Client: The target is the D-alanyl carrier protein from Tissierellia: MEEKVFEILEDICEEDLRETPDVNIFEEGFMDSLGLVRFIVEVEEQLGITLGIMELDKEVVNTPNKIIEFLNNRK

The starting minibinder is: MSRLSKAELKRRFRRIVRRLAEIIKDRPSYLRDLFEARDRMEKILDRAPSPRKVREKIIYFVELVIKALGLPERRKREIRAYAAREIVD

The predicted pose of the binder on its target:
């Protein structure tokens, strides 16, 4: 799962995030609000996880590590 | 009638996305992300088991976008109403 999340994020952000997994991808400008929509839809399409409208926001899921932890806690 | 096929609903989905694109037409990076999200959602729609599920996913997509754009509540209501009309026969 972590590998797929990095693949999705790196495709959207067009950045190598594996070396900086605690970078805030919104503050750095790597991803915008609609990039988050892309991510949510991609996660459902590729991982089968459907996120609620309120479950993912930029204040909570703003680094690769936080995103992975959030998705891991949904089991 | 509630006889819209999945194919017809996908066409309606594309119309809804074009309406959303008009809101952000002067922001190229937002347009790119919107259209990429549309393309990925269409793959989900292809796998949906029924037209009812397709309609649910279209509304879900609209909600994601209007939340992400931070639109005023009046504009959100207008867009929701438009989308609801597009997906009924």

Consultant: All the structures and binding effects here are predictions, drawn from computed models of the interface rather than from measurements.

Client: The first swap is Arg40Ala, in the binder's second helix. The arginine lies against target Glu42 and Glu45, forming a salt bridge with Glu42. What happens?

Consultant: The swap is expected to help, and this design becomes the parent. Alanine still touches target Glu42 but gives up the bridge, so the contacts don't explain the gain. Perhaps a short side chain fits this spot more easily.

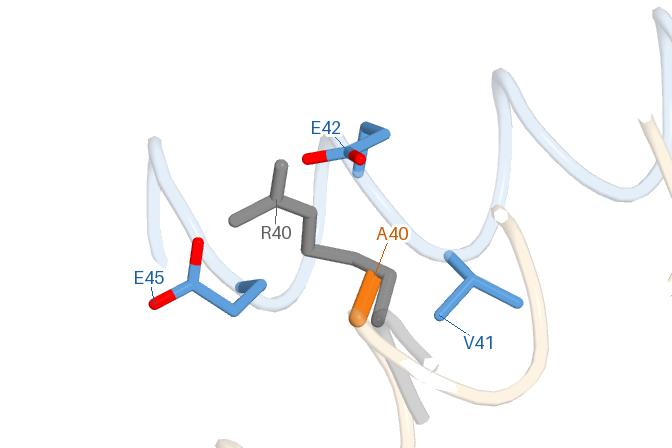
Arg40Ala beside target Val41, Glu42 and Glu45, with the old side chain gray, the new one orange and target residues blue. Each close-up shows one of several predicted models, with close polar atoms joined by dashes; the description keeps to bonds found in a majority of the models.

Client: What about Lys43Arg, a turn along that helix, where the lysine rests on target Glu45?

Consultant: It scores level with the parent, so it isn't kept. Arginine forms salt bridges with target Glu42 and Glu45, but such exposed pairs may barely repay the cost of shedding water.

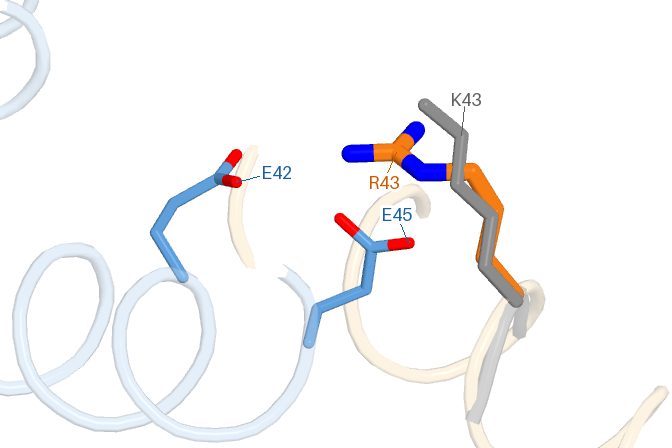
Lys43Arg with target Glu42 and Glu45.

Client: Next is Tyr30Thr + Ala37Ile + Ile44Phe + Tyr60Phe. Loop residue Tyr30 touches target Asp32 and Leu34, Ala37 meets target Arg38, and Ile44 lies along target Glu44 and Glu45. Tyr60 hydrogen-bonds to the backbone of target Leu51.

Consultant: That is a large predicted loss. Ile37 reaches target Leu34 and Val37 as well as Arg38, but Thr30 only grazes the target, Phe44 loses target Glu45, and Phe60 lacks the hydroxyl for the hydrogen bond. Binder Asp33 also parts from target Gly35. No single swap can be blamed.

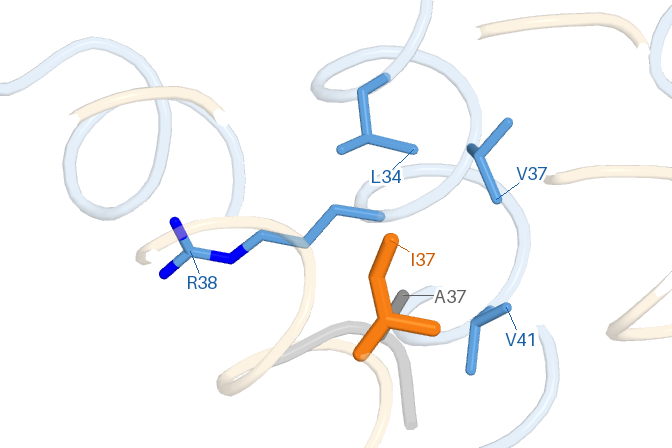
Ala37Ile among target Leu34, Val37, Arg38 and Val41.

Client: And Tyr60Leu alone, at the third-helix tyrosine that bonds to target Leu51?

Consultant: It scores below the parent. Leucine contacts target Ile53 but cannot hydrogen-bond through its side chain, and binder Asp33 loses its bond to the backbone of target Gly35. The tyrosine's reach and hydroxyl probably help anchor this helix.

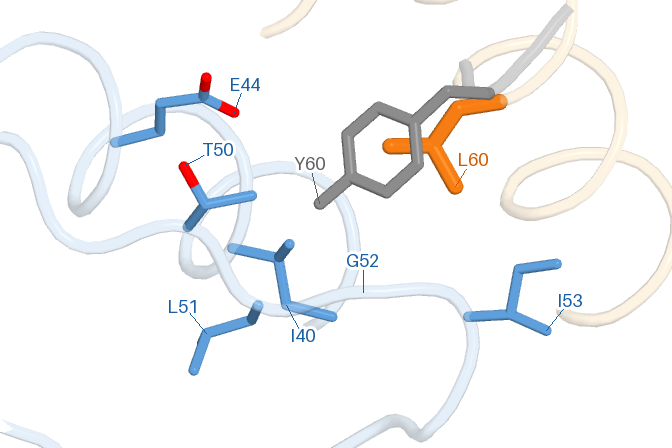
Tyr60Leu near target Ile40, Glu44, Leu51 and Ile53.

Client: How does Leu34Ser fare? The binder's Leu34, in the second helix, only brushes the target's own Leu34.

Consultant: The predicted effect is negative. Serine makes similarly faint contact, while neighboring Asp33 loses its hydrogen bond to target Gly35. The leucine may support the binder's own fold, holding that neighbor in place.

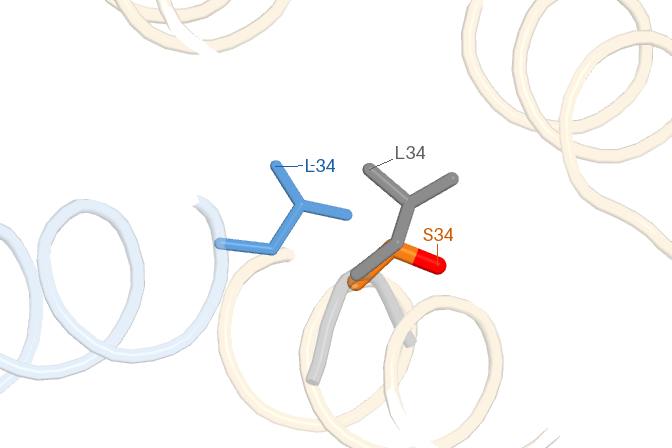
Binder Leu34Ser opposite target Leu34.

Client: Then Arg32Ser. This binder arginine pairs with target Glu14 and sits close to the like charge of target Arg38.

Consultant: Little change is predicted, and the parent stays. Serine has no lasting contact with the target. Losing an attraction and a repulsion together may roughly cancel out.

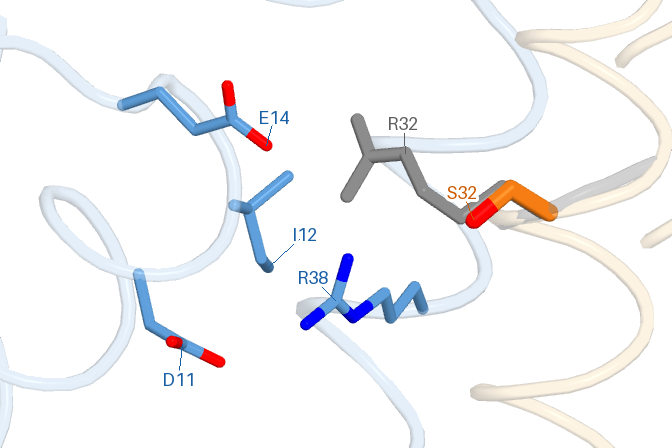
Arg32Ser near target Asp11, Ile12, Glu14 and Arg38.

Client: What does Lys43Asn do to the lysine's position against target Glu45?

Consultant: The predicted effect is neutral, and the swap is set aside. Asparagine hydrogen-bonds to target Glu45, while binder Arg47 loses its salt bridge to that residue. Position 43 seems to accept a range of polar side chains.

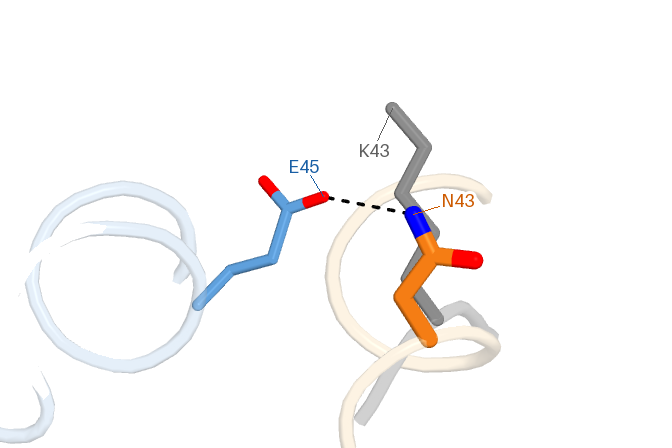
Lys43Asn beside target Glu45.

Client: Consider Tyr30Ile + Lys57Arg + Glu63Leu + Lys67Val. Tyr30 covers target Asp32 and Leu34. In the third helix, Lys57 pairs with target Glu44, Glu63 has no stable contact in this parent, and Lys67 touches target Ile53 and Met54.

Consultant: Together they are expected to hurt. Arg57 keeps the salt bridge and Leu63 meets target Ile53, but Ile30 retains only target Leu34, and Val67 only Ile53. Binder Asp33's bond to target Gly35 goes too. Those losses may outweigh the added nonpolar contact, though the swaps can't be separated.

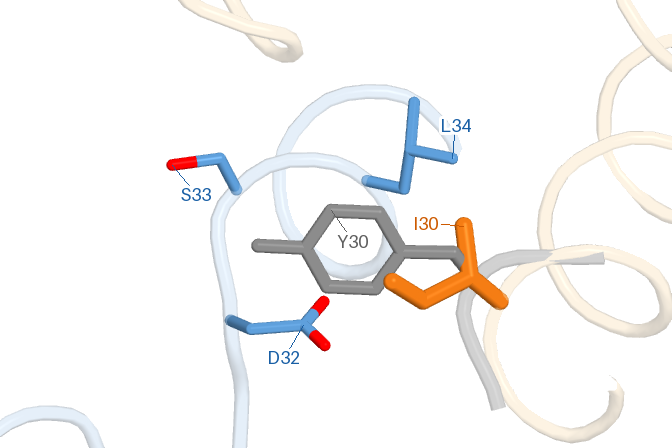
Tyr30Ile beside target Asp32, Ser33 and Leu34.

Client: And Tyr30Leu + Ala37Val + Arg47Ile + Leu69Val? Tyr30 and Leu69 both touch target Leu34, with Tyr30 also on target Asp32. Ala37 meets target Arg38, and Arg47 holds target Glu45 by a salt bridge and a backbone hydrogen bond.

Consultant: This design scores far below the parent. Leu30 keeps target Leu34 and Val37 adds the target's Val37, but Ile47 loses contact and Val69 hardly reaches. Binder Asp33 leaves target Gly35, and Ala40 leaves target Glu42, as they did alongside Ala37Ile. A branched residue at 37 might push the helix away, but neither design isolates that.

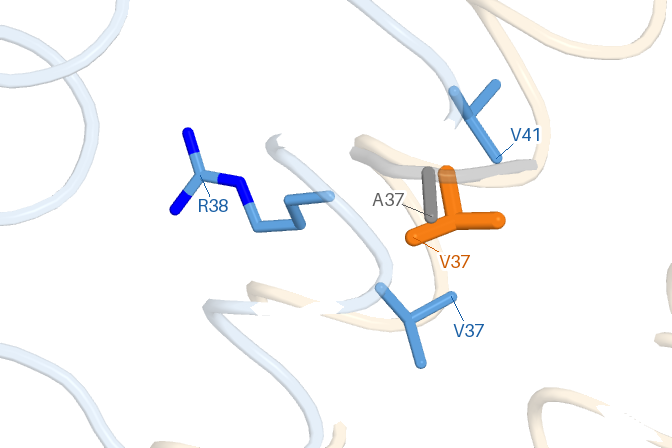
Ala37Val facing target Val37, Arg38 and Val41.

Client: Now Arg32Asn + Ala40Leu + Met41Ile + Lys43Arg, all in the second helix. The old residues contact target Glu14, Glu42, Val41 and Glu45, respectively.

Consultant: The predicted effect is strongly negative. Leu40 and Ile41 both touch target Val41, while binder Phe61 loses it. Asn32 and Arg43 barely reach the target, and binder Asp33 no longer lies against target Arg38. Crowding around target Val41 is a plausible cause, though unproven.

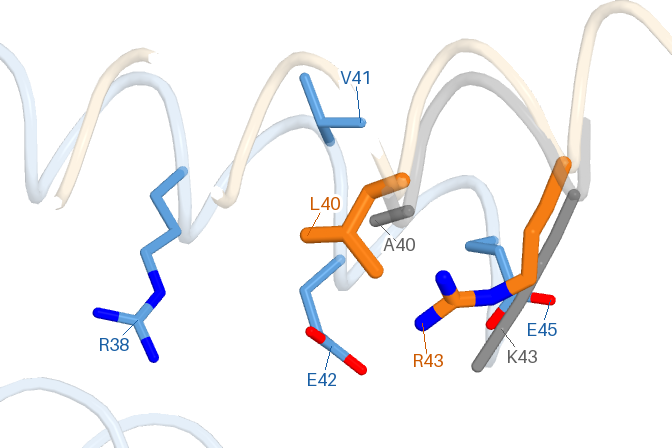
Ala40Leu and Lys43Arg with target Arg38, Val41, Glu42 and Glu45.

Client: What of Pro28Gly + Ser29Arg + Tyr30Asp + Lys43Arg? In the loop, Pro28 makes no consistent contact, Ser29 skims target Asp32, and Tyr30 lies on target Asp32 and Leu34. Lys43 rests on target Glu45.

Consultant: This is a predicted gain, and all four swaps carry into the new parent. Arg29 forms a salt bridge with target Asp32, hydrogen-bonds to target Ser33 and lies against target Leu34. Gly28 stays clear and Asp30 makes only slight contact. Binder Ile24 now meets target Leu34 as Leu69 recedes, and Tyr60 adds target Ile53. Arg43 bridges target Glu42 and Glu45, but it made no difference alone, so the reworked loop is the likelier source.

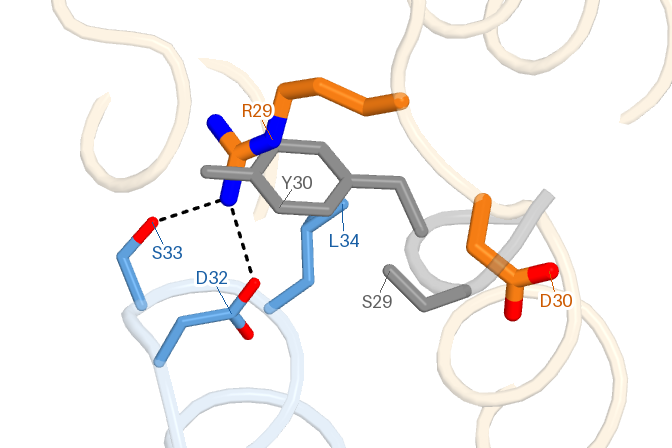
Ser29Arg and Tyr30Asp near target Asp32, Ser33 and Leu34, with the old binder laid onto the new pose.

Client: From that parent, what about Arg47Ala? The arginine bonds to both the side chain and backbone of target Glu45.

Consultant: It scores about the same and isn't adopted. Alanine is out of contact, and binder Arg43 loses its bridge to target Glu42. Arg43 still pairs with target Glu45, which may make Arg47 dispensable.

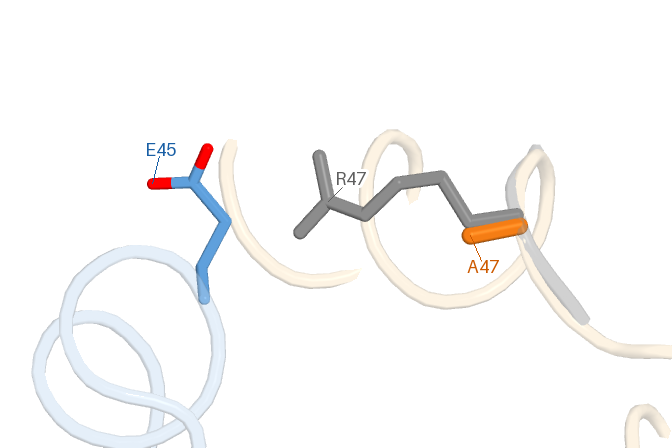
Arg47Ala opposite target Glu45.

Client: And Ala40Ser, where the alanine touches target Glu42?

Consultant: Neither gain nor loss is predicted, so alanine stays. Serine hydrogen-bonds to target Glu45, while binder Arg43 loses its bridge to target Glu42. Small size may matter more here than polarity.

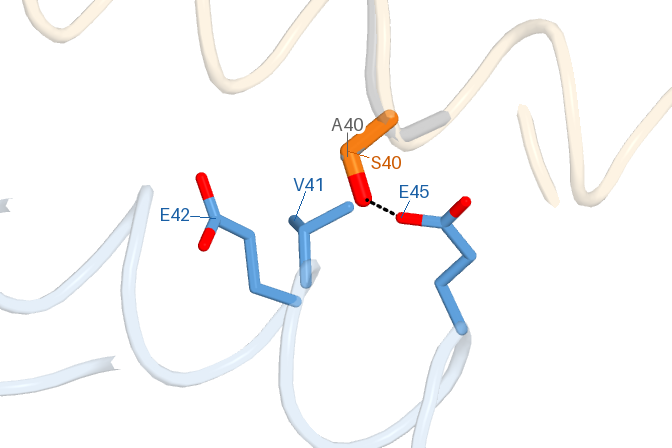
Ala40Ser near target Val41, Glu42 and Glu45.

Client: How about Leu69Trp? This third-helix leucine now just grazes target Leu34.

Consultant: The swap is expected to hurt. Tryptophan does settle against target Leu34, but binder Arg29 loses its hold on target Asp32, Ser33 and Leu34. The bulky ring probably displaces a more useful partner.

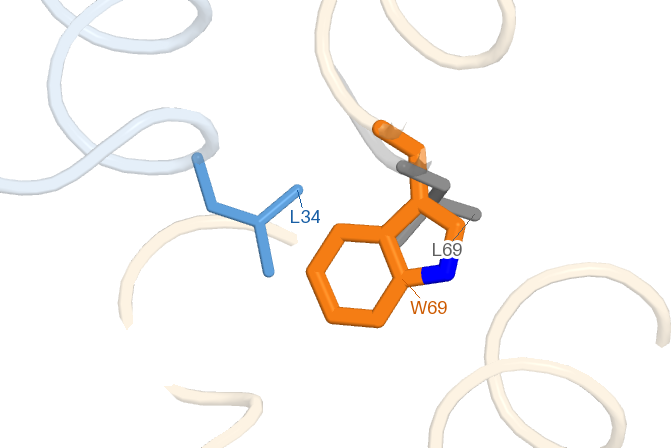
Leu69Trp beside target Leu34.

Client: Next comes Asp33Asn + Ala40Thr + Arg43Lys + Val54Ala. Asp33 pairs with target Arg38 and touches target Leu34 and Gly35, close to the like-charged target Asp32. Ala40 meets target Glu42, Arg43 bridges target Glu42 and Glu45, and Val54 has no regular contact.

Consultant: The set scores below the parent. Asn33 hydrogen-bonds to target Asp32 and Arg38, and Thr40 to target Glu42, but the salt bridges at 33 and 43 vanish. Ala54 stays out of contact. Binder Arg29 shifts from target Ser33 and Leu34 to the backbone of target Gly29 and Phe30. The new hydrogen bonds may not replace what is lost, though no swap is singled out.

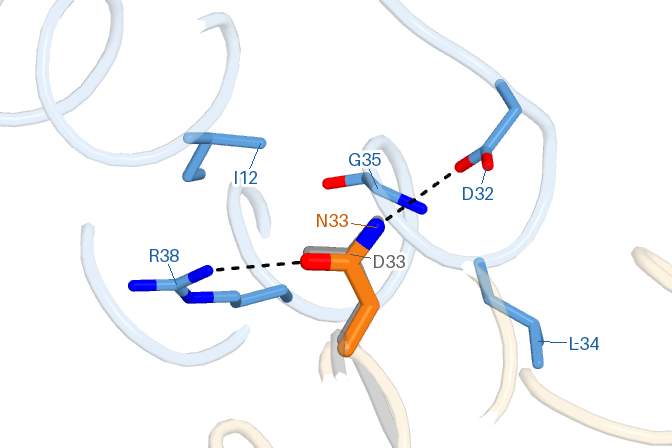
Asp33Asn among target Asp32, Leu34, Gly35 and Arg38.

Client: What about Glu63Ile? In this parent, the glutamate lies against target Ile53.

Consultant: The prediction is essentially unchanged, and the parent stands. Isoleucine touches the same residue, and binder Leu69 regains target Leu34. The glutamate's carbon stem may already supply enough contact.

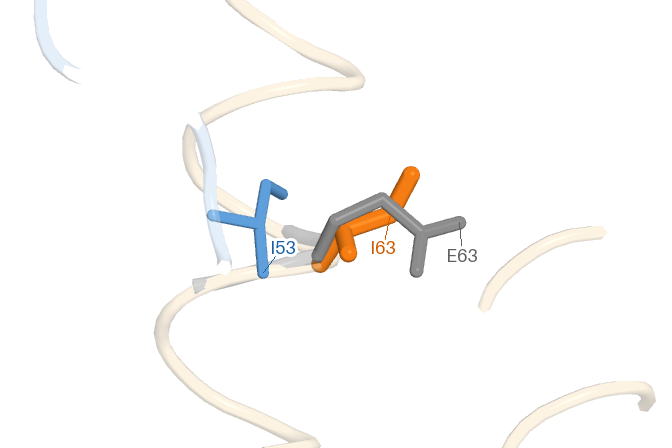
Glu63Ile beside target Ile53.

Client: And Asp33Ile, at the aspartate that pairs with target Arg38 and touches target Leu34 and Gly35?

Consultant: That brings a predicted loss. Isoleucine keeps only target Leu34. Binder Glu36 takes over the bridge to target Arg38, but Arg29 loses target Asp32, Ser33 and Leu34. Aspartate's charge and compact shape probably help seat both the helix and the adjoining loop.

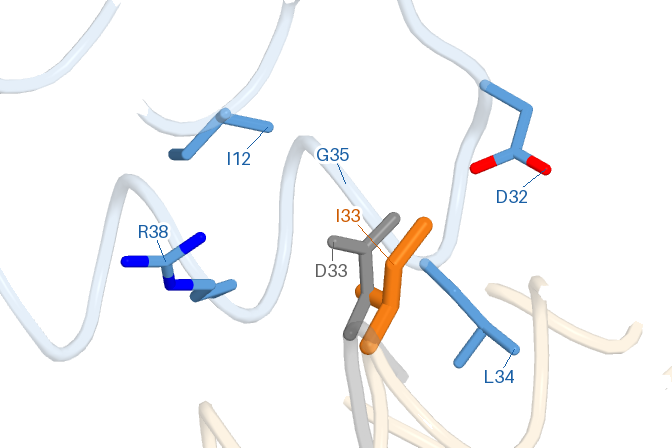
Asp33Ile near target Asp32, Leu34, Gly35 and Arg38.

Client: What happens with Lys57Tyr, where the lysine forms a salt bridge with target Glu44?

Consultant: Its predicted effect is negative. Tyrosine lies against target Glu44 and hydrogen-bonds to it, but the charge pairing is gone. Distant binder Arg29 also loses its contacts, suggesting that the whole binder shifts.

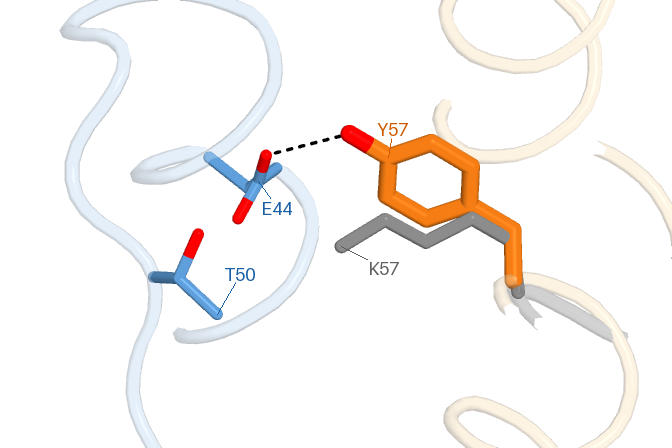
Lys57Tyr with target Glu44 and Thr50.

Client: Which design is best overall, and what does this target want?

Consultant: The best carries Pro28Gly + Ser29Arg + Tyr30Asp + Arg40Ala + Lys43Arg. It scores above the start, with a confidently predicted interface: MSRLSKAELKRRFRRIVRRLAEIIKDRGRDLRDLFEARDAMERILDRAPSPRKVREKIIYFVELVIKALGLPERRKREIRAYAAREIVD

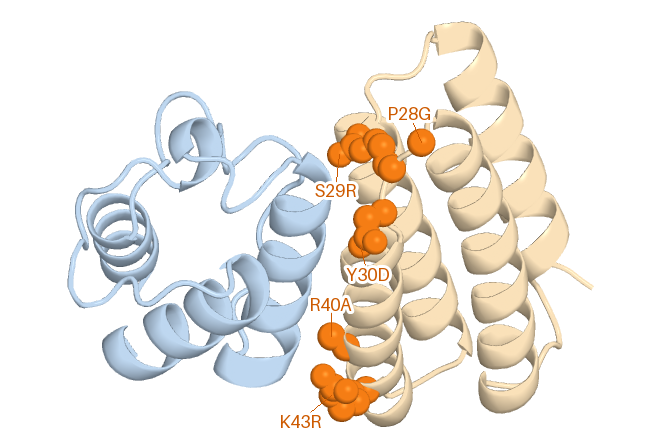
The final complex, with the target pale blue, the binder pale orange and the side chains that differ from the start as orange spheres.

Consultant: The modelled interface has a nonpolar center, where binder Met41, Phe61 and Leu64 cover target Val37, Ile40, Val41 and Ile53, though none of those three was swapped alone. Around it, the predictions favor Tyr60 reaching the backbone of target Leu51, a positive residue at 57 for target Glu44, and Asp33 against target Arg38. They also favor the loop that brings Arg29 to target Asp32, Ser33 and Leu34, a small residue at 40, and leucine at binder position 34.

Positions 32, 43, 47 and 63 tolerate the single swaps tried, and extra salt bridges there need not improve predicted binding. The predictions argue against a bulky ring at 69, isoleucine at 33 and tyrosine at 57, each of which dislodges Arg29. More tentatively, they disfavor larger nonpolar residues at 37 and 40, which appear only in combined designs.